Designing a nanobody against a Halobacteriales LppX_LprAFG lipoprotein

The target is an LppX_LprAFG lipoprotein from Halobacteriales: MVLVALVLTSGCSFLGGDATPTEPDESPTATSTPTTSPTVTPTATPSEYPAGYSDSGVTDAETALSTHVDTLVDRQSFVVDINGSVAAGNGTRALRQLQSIDVDDERGIVAVNGTSGVERVTYFADGKRYLRVDPPGENNTRYNVTNATLEPRGFAGGGFLAPILTNVTFGGANETETENGTFYAYRSTEVDRSVFPTLFGPSVNPENVTRFEAGIVVDESGIVRRASYQAFVDRGDEQLFVRLDLRTYGIDEATISPPTWLDEAEAQS

The starting nanobody, numbered sequentially rather than by an antibody scheme, is: QLQLVESGGGLVQAGGSMRLSCAASRNIKNYYMGWHRQAPGKQRELVAKIINGFTEYADSVKGRFTISRDNTKNTVYLQMNSLKVEDTAVYYCAADAPGTIDPYWGQGTQVTVSS

The predicted pose of the binder on its target:
Amino acid sequence: MVLVALVLTSGCSFLGGDATPTEPDESPTATSTPTTSPTVTPTATPSEYPAGYSDSGVTDAETALSTHVDTLVDRQSFVVDINGSVAAGNGTRALRQLQSIDVDDERGIVAVNGTSGVERVTYFADGKRYLRVDPPGENNTRYNVTNATLEPRGFAGGGFLAPILTNVTFGGANETETENGTFYAYRSTEVDRSVFPTLFGPSVNPENVTRFEAGIVVDESGIVRRASYQAFVDRGDEQLFVRLDLRTYGIDEATISPPTWLDEAEAQS
Amino acid sequence: QLQLVESGGGLVQAGGSMRLSCAASRNIKNYYMGWHRQAPGKQRELVAKIINGFTEYADSVKGRFTISRDNTKNTVYLQMNSLKVEDTAVYYCAADAPGTIDPYWGQGTQVTVSS
């Protein structure tokens, strides 16, 4: 079930302080003039690829991840929108985790929606965490209010991106120039199959996963604007198609309206 | 670049049927293909999606519309039955896959359902 993977990704993001690896990227650029045991390297044209990326793939996953997170949390606001779906012979189930943050105003909201509508909302403001839960199949909304510090790094989707950047091998860049800048698209060529329980759920046997595909679209500043993966998962007598998609948008444009239910949440806490 | 060309739209009476086609310029096997529609003055909305035989439909069209694909012809179809005036819209074919910035869109085909 895809819900476990989405929950694990979200949990890692919210717990993260500085979880970014610090391994520097070995850029092919002119920042290095050292003589190595091989002869002095000629001055090369500076790389035009985002940090951790090249014309041939992801070259430093830790740098790619830290650049994405650090760049986003320096912005005024942003949205990370994660969609998952599982298709089976008896229908499709979907889950969406929408994360919106206004870094400057210190407000954040995380909404989790299932096929039947909104299931959970977490709102951060004024040093508090407001939780609303609508259990599926019940008309019984529950609220909780606790003290909590908003952590902007937890909104950047790092928990979703890290296993992809670390365990998937990508092929050469496909560059697209737009009026909004250049985007660099990377598609998977190989994957370390040991990552499949992380990507598709802890009960998944990697040998039952087929036709895995992943892709990353990164902008000039190193923000991952889209990351997605999909595969078929065989579970005994049925086959599932599983897809997860992260999008980053609303940079410096996202706004957050306080939920209408905050007074009710405080009354019940 | 993937290009999508829709065909099959036109005028039909309520209760009638119509089949839309979307021809792709190259292999669509690994694409999540879909149909969307936009009625005058409204936002574009999802109608149906398909990947390798797995399908999803908007509630408003379940039981009336069927999406299908023929990977050997790189074509996606939308069979629309029991058409209602409310189904009047421009219908767009869409294709999405890992590693694309945005979905590819066709230019659209008009469907008009008269009462």

All structures and outcomes here are computed predictions, untested by experiment.

Does combining Thr55Asn and Asp96Glu make this nanobody a better predicted binder? No, a far worse one, so the starting design remains the template for further mutation. Thr55 in CDR2 only grazes target Thr92, whereas Asp96 in CDR3 forms salt bridges with target Arg226 and Arg243. The variant cannot be placed reliably on the target. Glutamate keeps the charge, but its extra length may misalign those bridges.

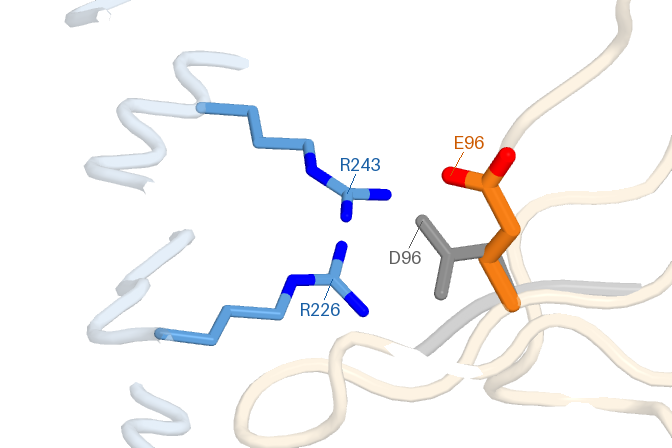
Asp96Glu is laid onto the template's pose, with the old side chain gray, the new one orange, and target Arg226 and Arg243 blue. Only one of the repeated predictions is pictured each time, with dashes for its possible hydrogen bonds; the discussion ignores those that don't recur across predictions.

Is the Tyr32Trp, Asn52Gln and Asp96Trp variant predicted to strengthen or weaken binding? It is predicted to weaken it greatly, and no dependable pose emerges. In the template, CDR1's Tyr32 lies against target Arg243, and CDR2's Asn52 against target Phe232. All three side chains grow, which may crowd the interface, and tryptophan at 96 has no charge to pair with the target's arginines.

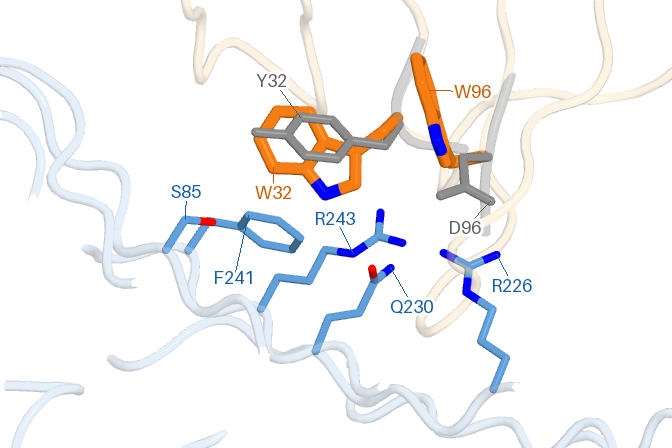
Tyr32Trp and Asp96Trp are overlaid on the template's pose near target Arg226, Phe241 and Arg243.

Does the Asn30His, Asp96Glu and Ile101Gln variant weaken or strengthen the modelled association with the target? It weakens it sharply, leaving the binder's position uncertain. The template's Asn30, in CDR1, hydrogen-bonds to target Arg211 and Glu213, while CDR3's Ile101 rests on target Thr176, Phe183 and Val217. Polar glutamine may suit that largely hydrophobic patch poorly, although the recurring Asp96Glu is also a suspect.

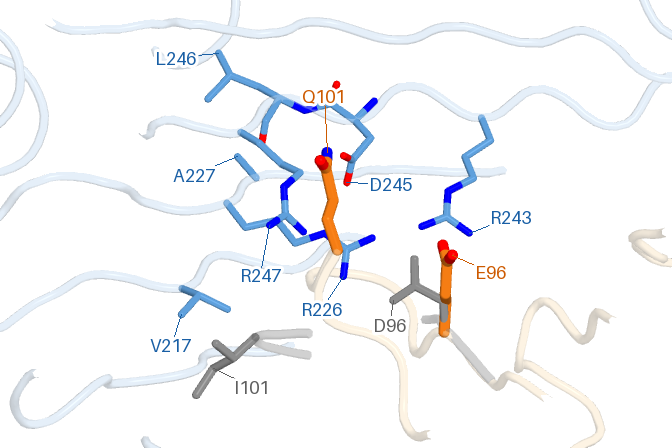
Ile101Gln and Asp96Glu appear on the template's pose with target Val217, Arg226 and Arg243.

Do Tyr32Ile and Asp102Glu make a better predicted binder? Yes, they do, and this variant becomes the template. Where Tyr32 leans on target Arg243, Ile32 also reaches target Phe241, a natural partner for a branched hydrocarbon side chain. CDR3 position 102 only brushes target Arg247, before and after. The added packing is a plausible cause, though neither mutation is tried alone.

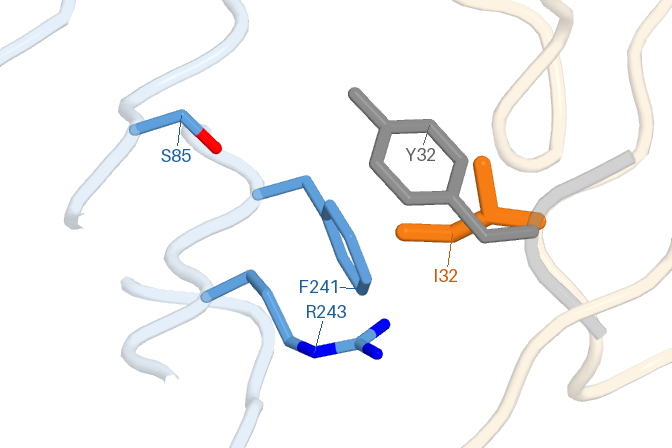
Tyr32Ile is shown with target Ser85, Phe241 and Arg243.

Is the Ile32Glu, Asp96Tyr and Pro98Thr variant predicted to strengthen or weaken binding? Predicted binding is much weaker, with no trustworthy pose. The template's Pro98, in CDR3, nestles against target Glu213, Ala214, Ser228 and Gln230. The variant gives up that rigid ring, the charge at 96 and the hydrophobic side chain at 32, so the damage may have several sources.

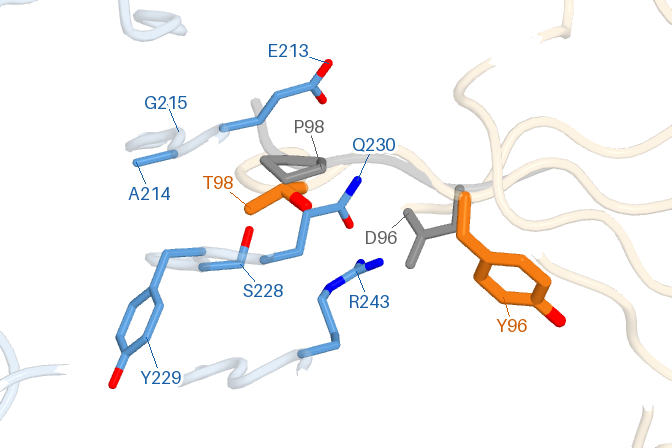
Pro98Thr and Asp96Tyr are laid onto the template's pose beside target Ala214, Gln230 and Arg243.

Do Ile32Glu, Thr100Met and Ile101His weaken or strengthen the computed association? They do neither, and the template is kept. Glu32 loses the packing against target Phe241 and only skims Arg243. In CDR3, Met100 keeps threonine's backbone hydrogen bond to target Arg226 but loses its side-chain bond. His101 still covers target Phe183 and Val217, while losing Thr176 and a backbone bond to Arg247. Binder Asn30 also lets go of target Glu213 and Gln230. The contacts do not explain why these losses cost so little.

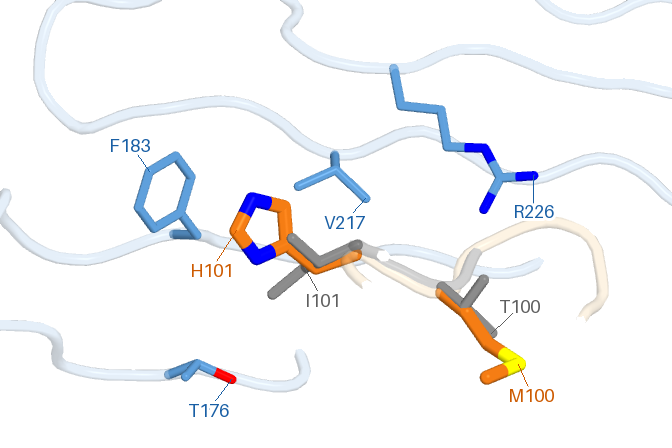
Ile101His and Thr100Met are shown with target Thr176, Phe183, Val217 and Arg226.

Do Phe54Leu, Thr100Gln and Ile101Tyr make a better predicted binder? No, a much poorer one, whose placement is unresolved. In the template, CDR2's Phe54 sits among target Ala87, Ala88, Phe232, Gln239 and Phe241. Leucine may fill this partly aromatic site less well, and the larger side chains at 100 and 101 may crowd CDR3.

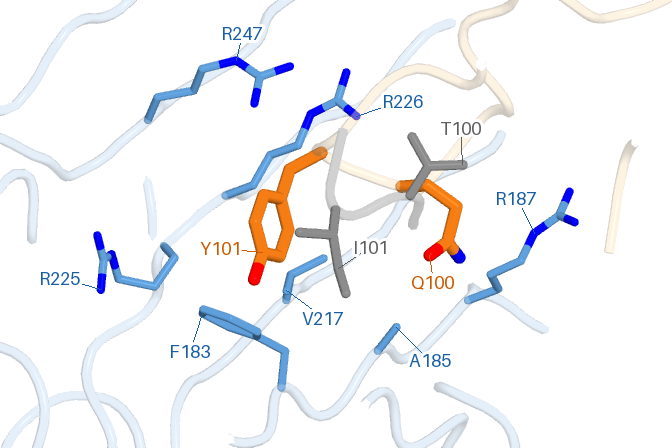
Ile101Tyr and Thr100Gln are overlaid on the template's pose near target Phe183, Val217 and Arg226.

Is the Ile51Tyr, Asn52Leu and Phe54Leu variant expected to strengthen or weaken binding? It is expected to weaken it severely, and it yields no convincing complex. In the template's CDR2, Ile51 meets target Phe241, Asn52 meets target Phe232, and Phe54 meets both. The replacements offer plenty of hydrophobic surface, which suggests that shape matters here too. Phe54Leu is again involved, but again in company.

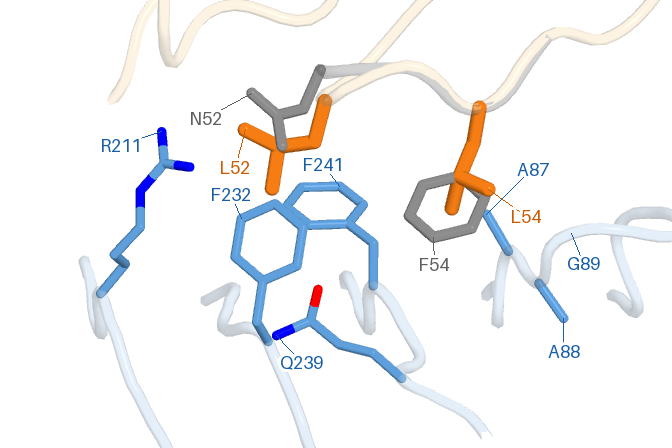
Phe54Leu and Asn52Leu appear on the template's pose with target Ala87, Ala88, Phe232 and Phe241.

Does the Asp96Glu, Gly99Pro and Thr100Ile variant weaken or strengthen the predicted association? It weakens it greatly, with no reliable pose to inspect. CDR3's Gly99 lightly touches the target's strands around Ala185, Gly215 and Ser228, where proline could distort the loop. Isoleucine also lacks the hydroxyl that Thr100 offers target Arg226, and Asp96Glu may disturb pairing with that same arginine.

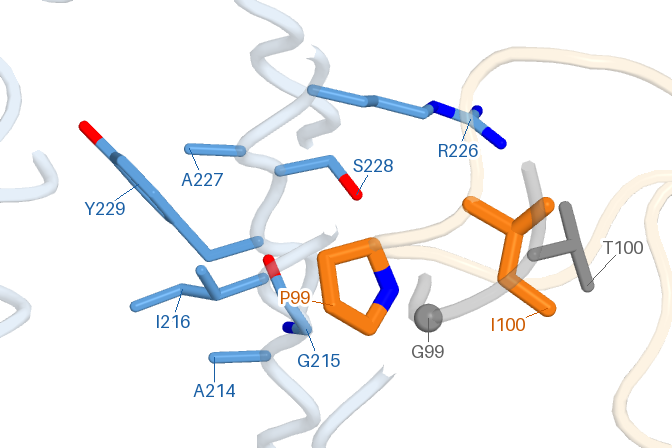
Gly99Pro and Thr100Ile are laid onto the template's pose beside target Gly215, Arg226 and Ser228.

Do Pro98Thr and Gly99Trp make a better predicted binder? No, a worse one. Thr98 retains proline's contacts with target Ala214, Ser228 and Gln230 but loses Glu213. Trp99 now presses on target Arg187 and Glu213, while binder Asn30 loses its hold on target Glu213 and Gln230. The bulky indole may be gaining contact at its neighbours' expense.

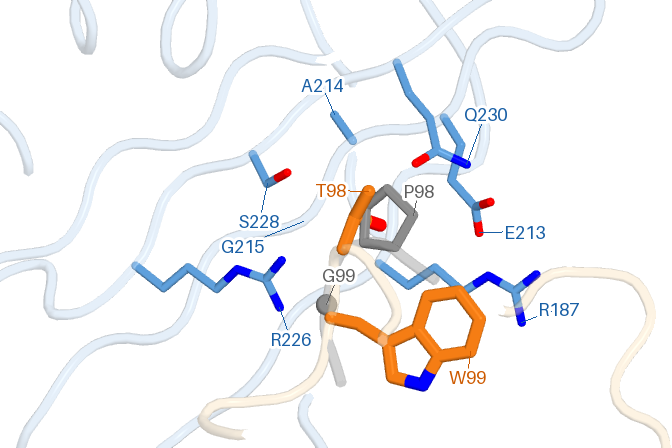
Pro98Thr and Gly99Trp are shown with target Arg187, Glu213, Ala214 and Gln230.

Is the Ala97Asn variant predicted to strengthen or weaken binding? It is predicted to weaken it. Ala97, in CDR3, makes only glancing contact with target Arg226 and Arg243, the partners of binder Asp96. A larger, polar side chain might disturb those salt bridges, but the variant's pose is too uncertain to show this.

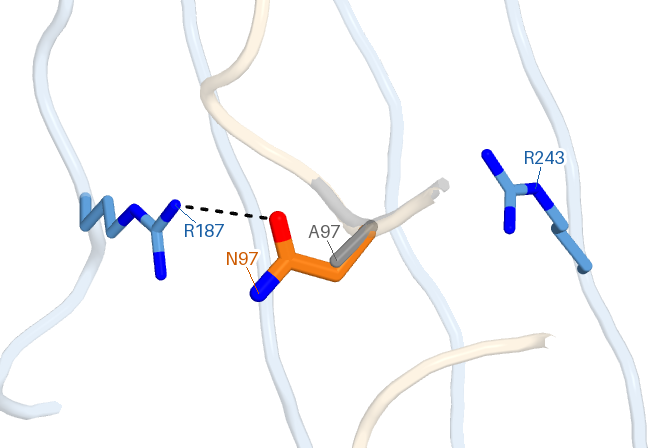
Ala97Asn is overlaid on the template's pose near target Arg187 and Arg243.

Do Ile32Leu and Pro98Tyr weaken or strengthen the modelled association? They weaken it drastically, and no well-defined complex results. Leucine moves the branch point of the side chain facing target Phe241 and Arg243. Tyrosine seems the more disruptive change, putting a large aromatic group where compact Pro98 fits against target Ala214 and Ser228.

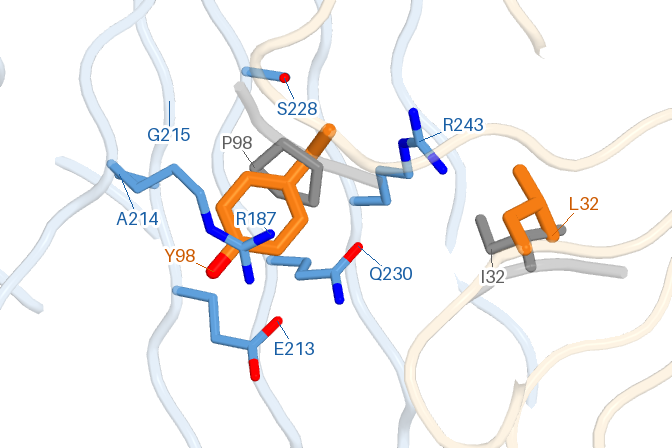
Pro98Tyr and Ile32Leu appear on the template's pose with target Ala214, Ser228, Gln230 and Arg243.

Do Lys29Arg, Ile32Val and Ile101Leu make a better predicted binder? Yes, they do, and all three enter the template. In CDR1, Lys29 scarcely reaches target Arg211, whereas Arg29 lies against it. Arginines can stack despite their like charges, which may help here. The other mutations shed contacts: Val32 keeps target Phe241 but not Arg243, and Leu101 keeps target Phe183 and Val217 but loses Thr176 and the backbone bond to Arg247. No single mutation can be credited.

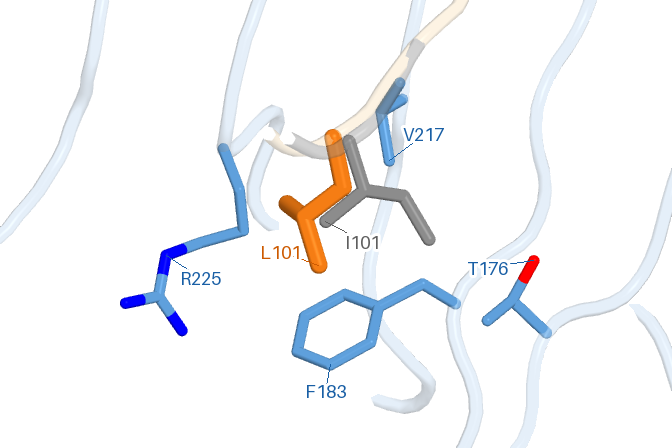
Ile101Leu is shown with target Thr176, Phe183, Val217 and Arg225.

Is the Gly53Lys variant predicted to strengthen or weaken binding? It is predicted to strengthen it greatly, and it becomes the template. Gly53 in CDR2 has no consistent target contact, and Lys53 merely brushes target Gln239. Elsewhere, binder Asp96 gains a backbone hydrogen bond to target Arg243. Lysine's own contact cannot explain so large a gain. Replacing flexible glycine may instead steady the loop and improve how the binder sits.

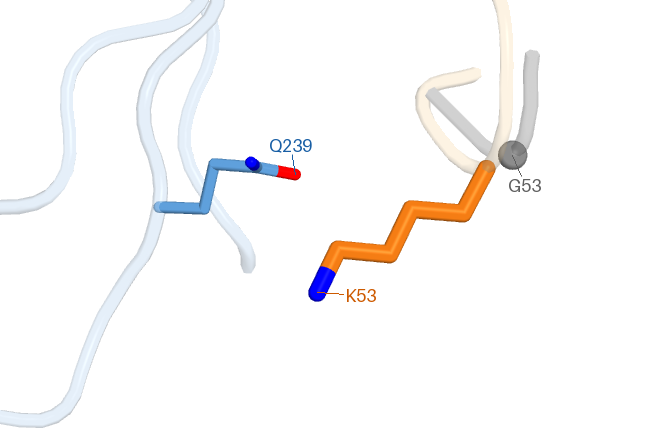
Gly53Lys is shown beside target Gln239.

Does the Asn30Ile and Glu102Arg variant weaken or strengthen the predicted association? It does neither, so the template stands. Ile30 loses the side-chain hydrogen bonds to target Arg211 and Glu213, but rests against Arg187 and Glu213 and keeps the backbone bond to Gln230. Binder Pro98 gains a backbone bond to target Arg187, while position 102 loses its faint contact with target Arg247. Gains and losses may roughly cancel.

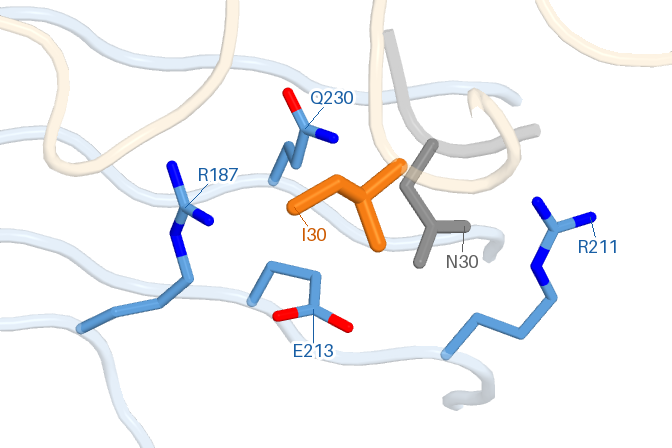
Asn30Ile is shown with target Arg187, Arg211, Glu213 and Gln230.

The best design carries Lys29Arg, Tyr32Val, Gly53Lys, Ile101Leu and Asp102Glu, and is predicted to bind far better than the starting nanobody, with a confidently modelled interface: QLQLVESGGGLVQAGGSMRLSCAASRNIRNYVMGWHRQAPGKQRELVAKIINKFTEYADSVKGRFTISRDNTKNTVYLQMNSLKVEDTAVYYCAADAPGTLEPYWGQGTQVTVSS

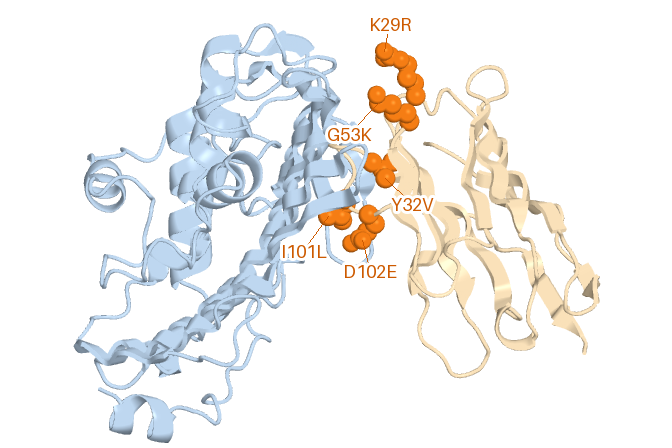
The whole final complex shows the target in pale blue, the binder in pale orange, and side chains that differ from the start as orange spheres.

Against this target, the predictions favor a CDR3 with the short, acidic Asp96 bridging target Arg226 and Arg243, followed by compact Ala97, Pro98 and Gly99. Binder Thr100 hydrogen-bonds to target Arg226, and hydrophobic Leu101 covers target Phe183 and Val217, although both positions tolerate some change. In CDR2, they favor Ile51, Asn52 and aromatic Phe54 against target Phe232 and Phe241, with lysine at 53 as the clearest single improvement. In CDR1, the improved variants place valine or isoleucine at 32 against target Phe241, and the best has Arg29 beside target Arg211. Position 30 appears to accept either hydrogen bonding or packing.

The predictions argue against enlarging binder residues 97 to 99, exchanging Phe54 for leucine, or replacing Asp96, even with glutamate. Of these changes, only Ala97Asn is examined alone, so the other warnings are inferred from combined mutations.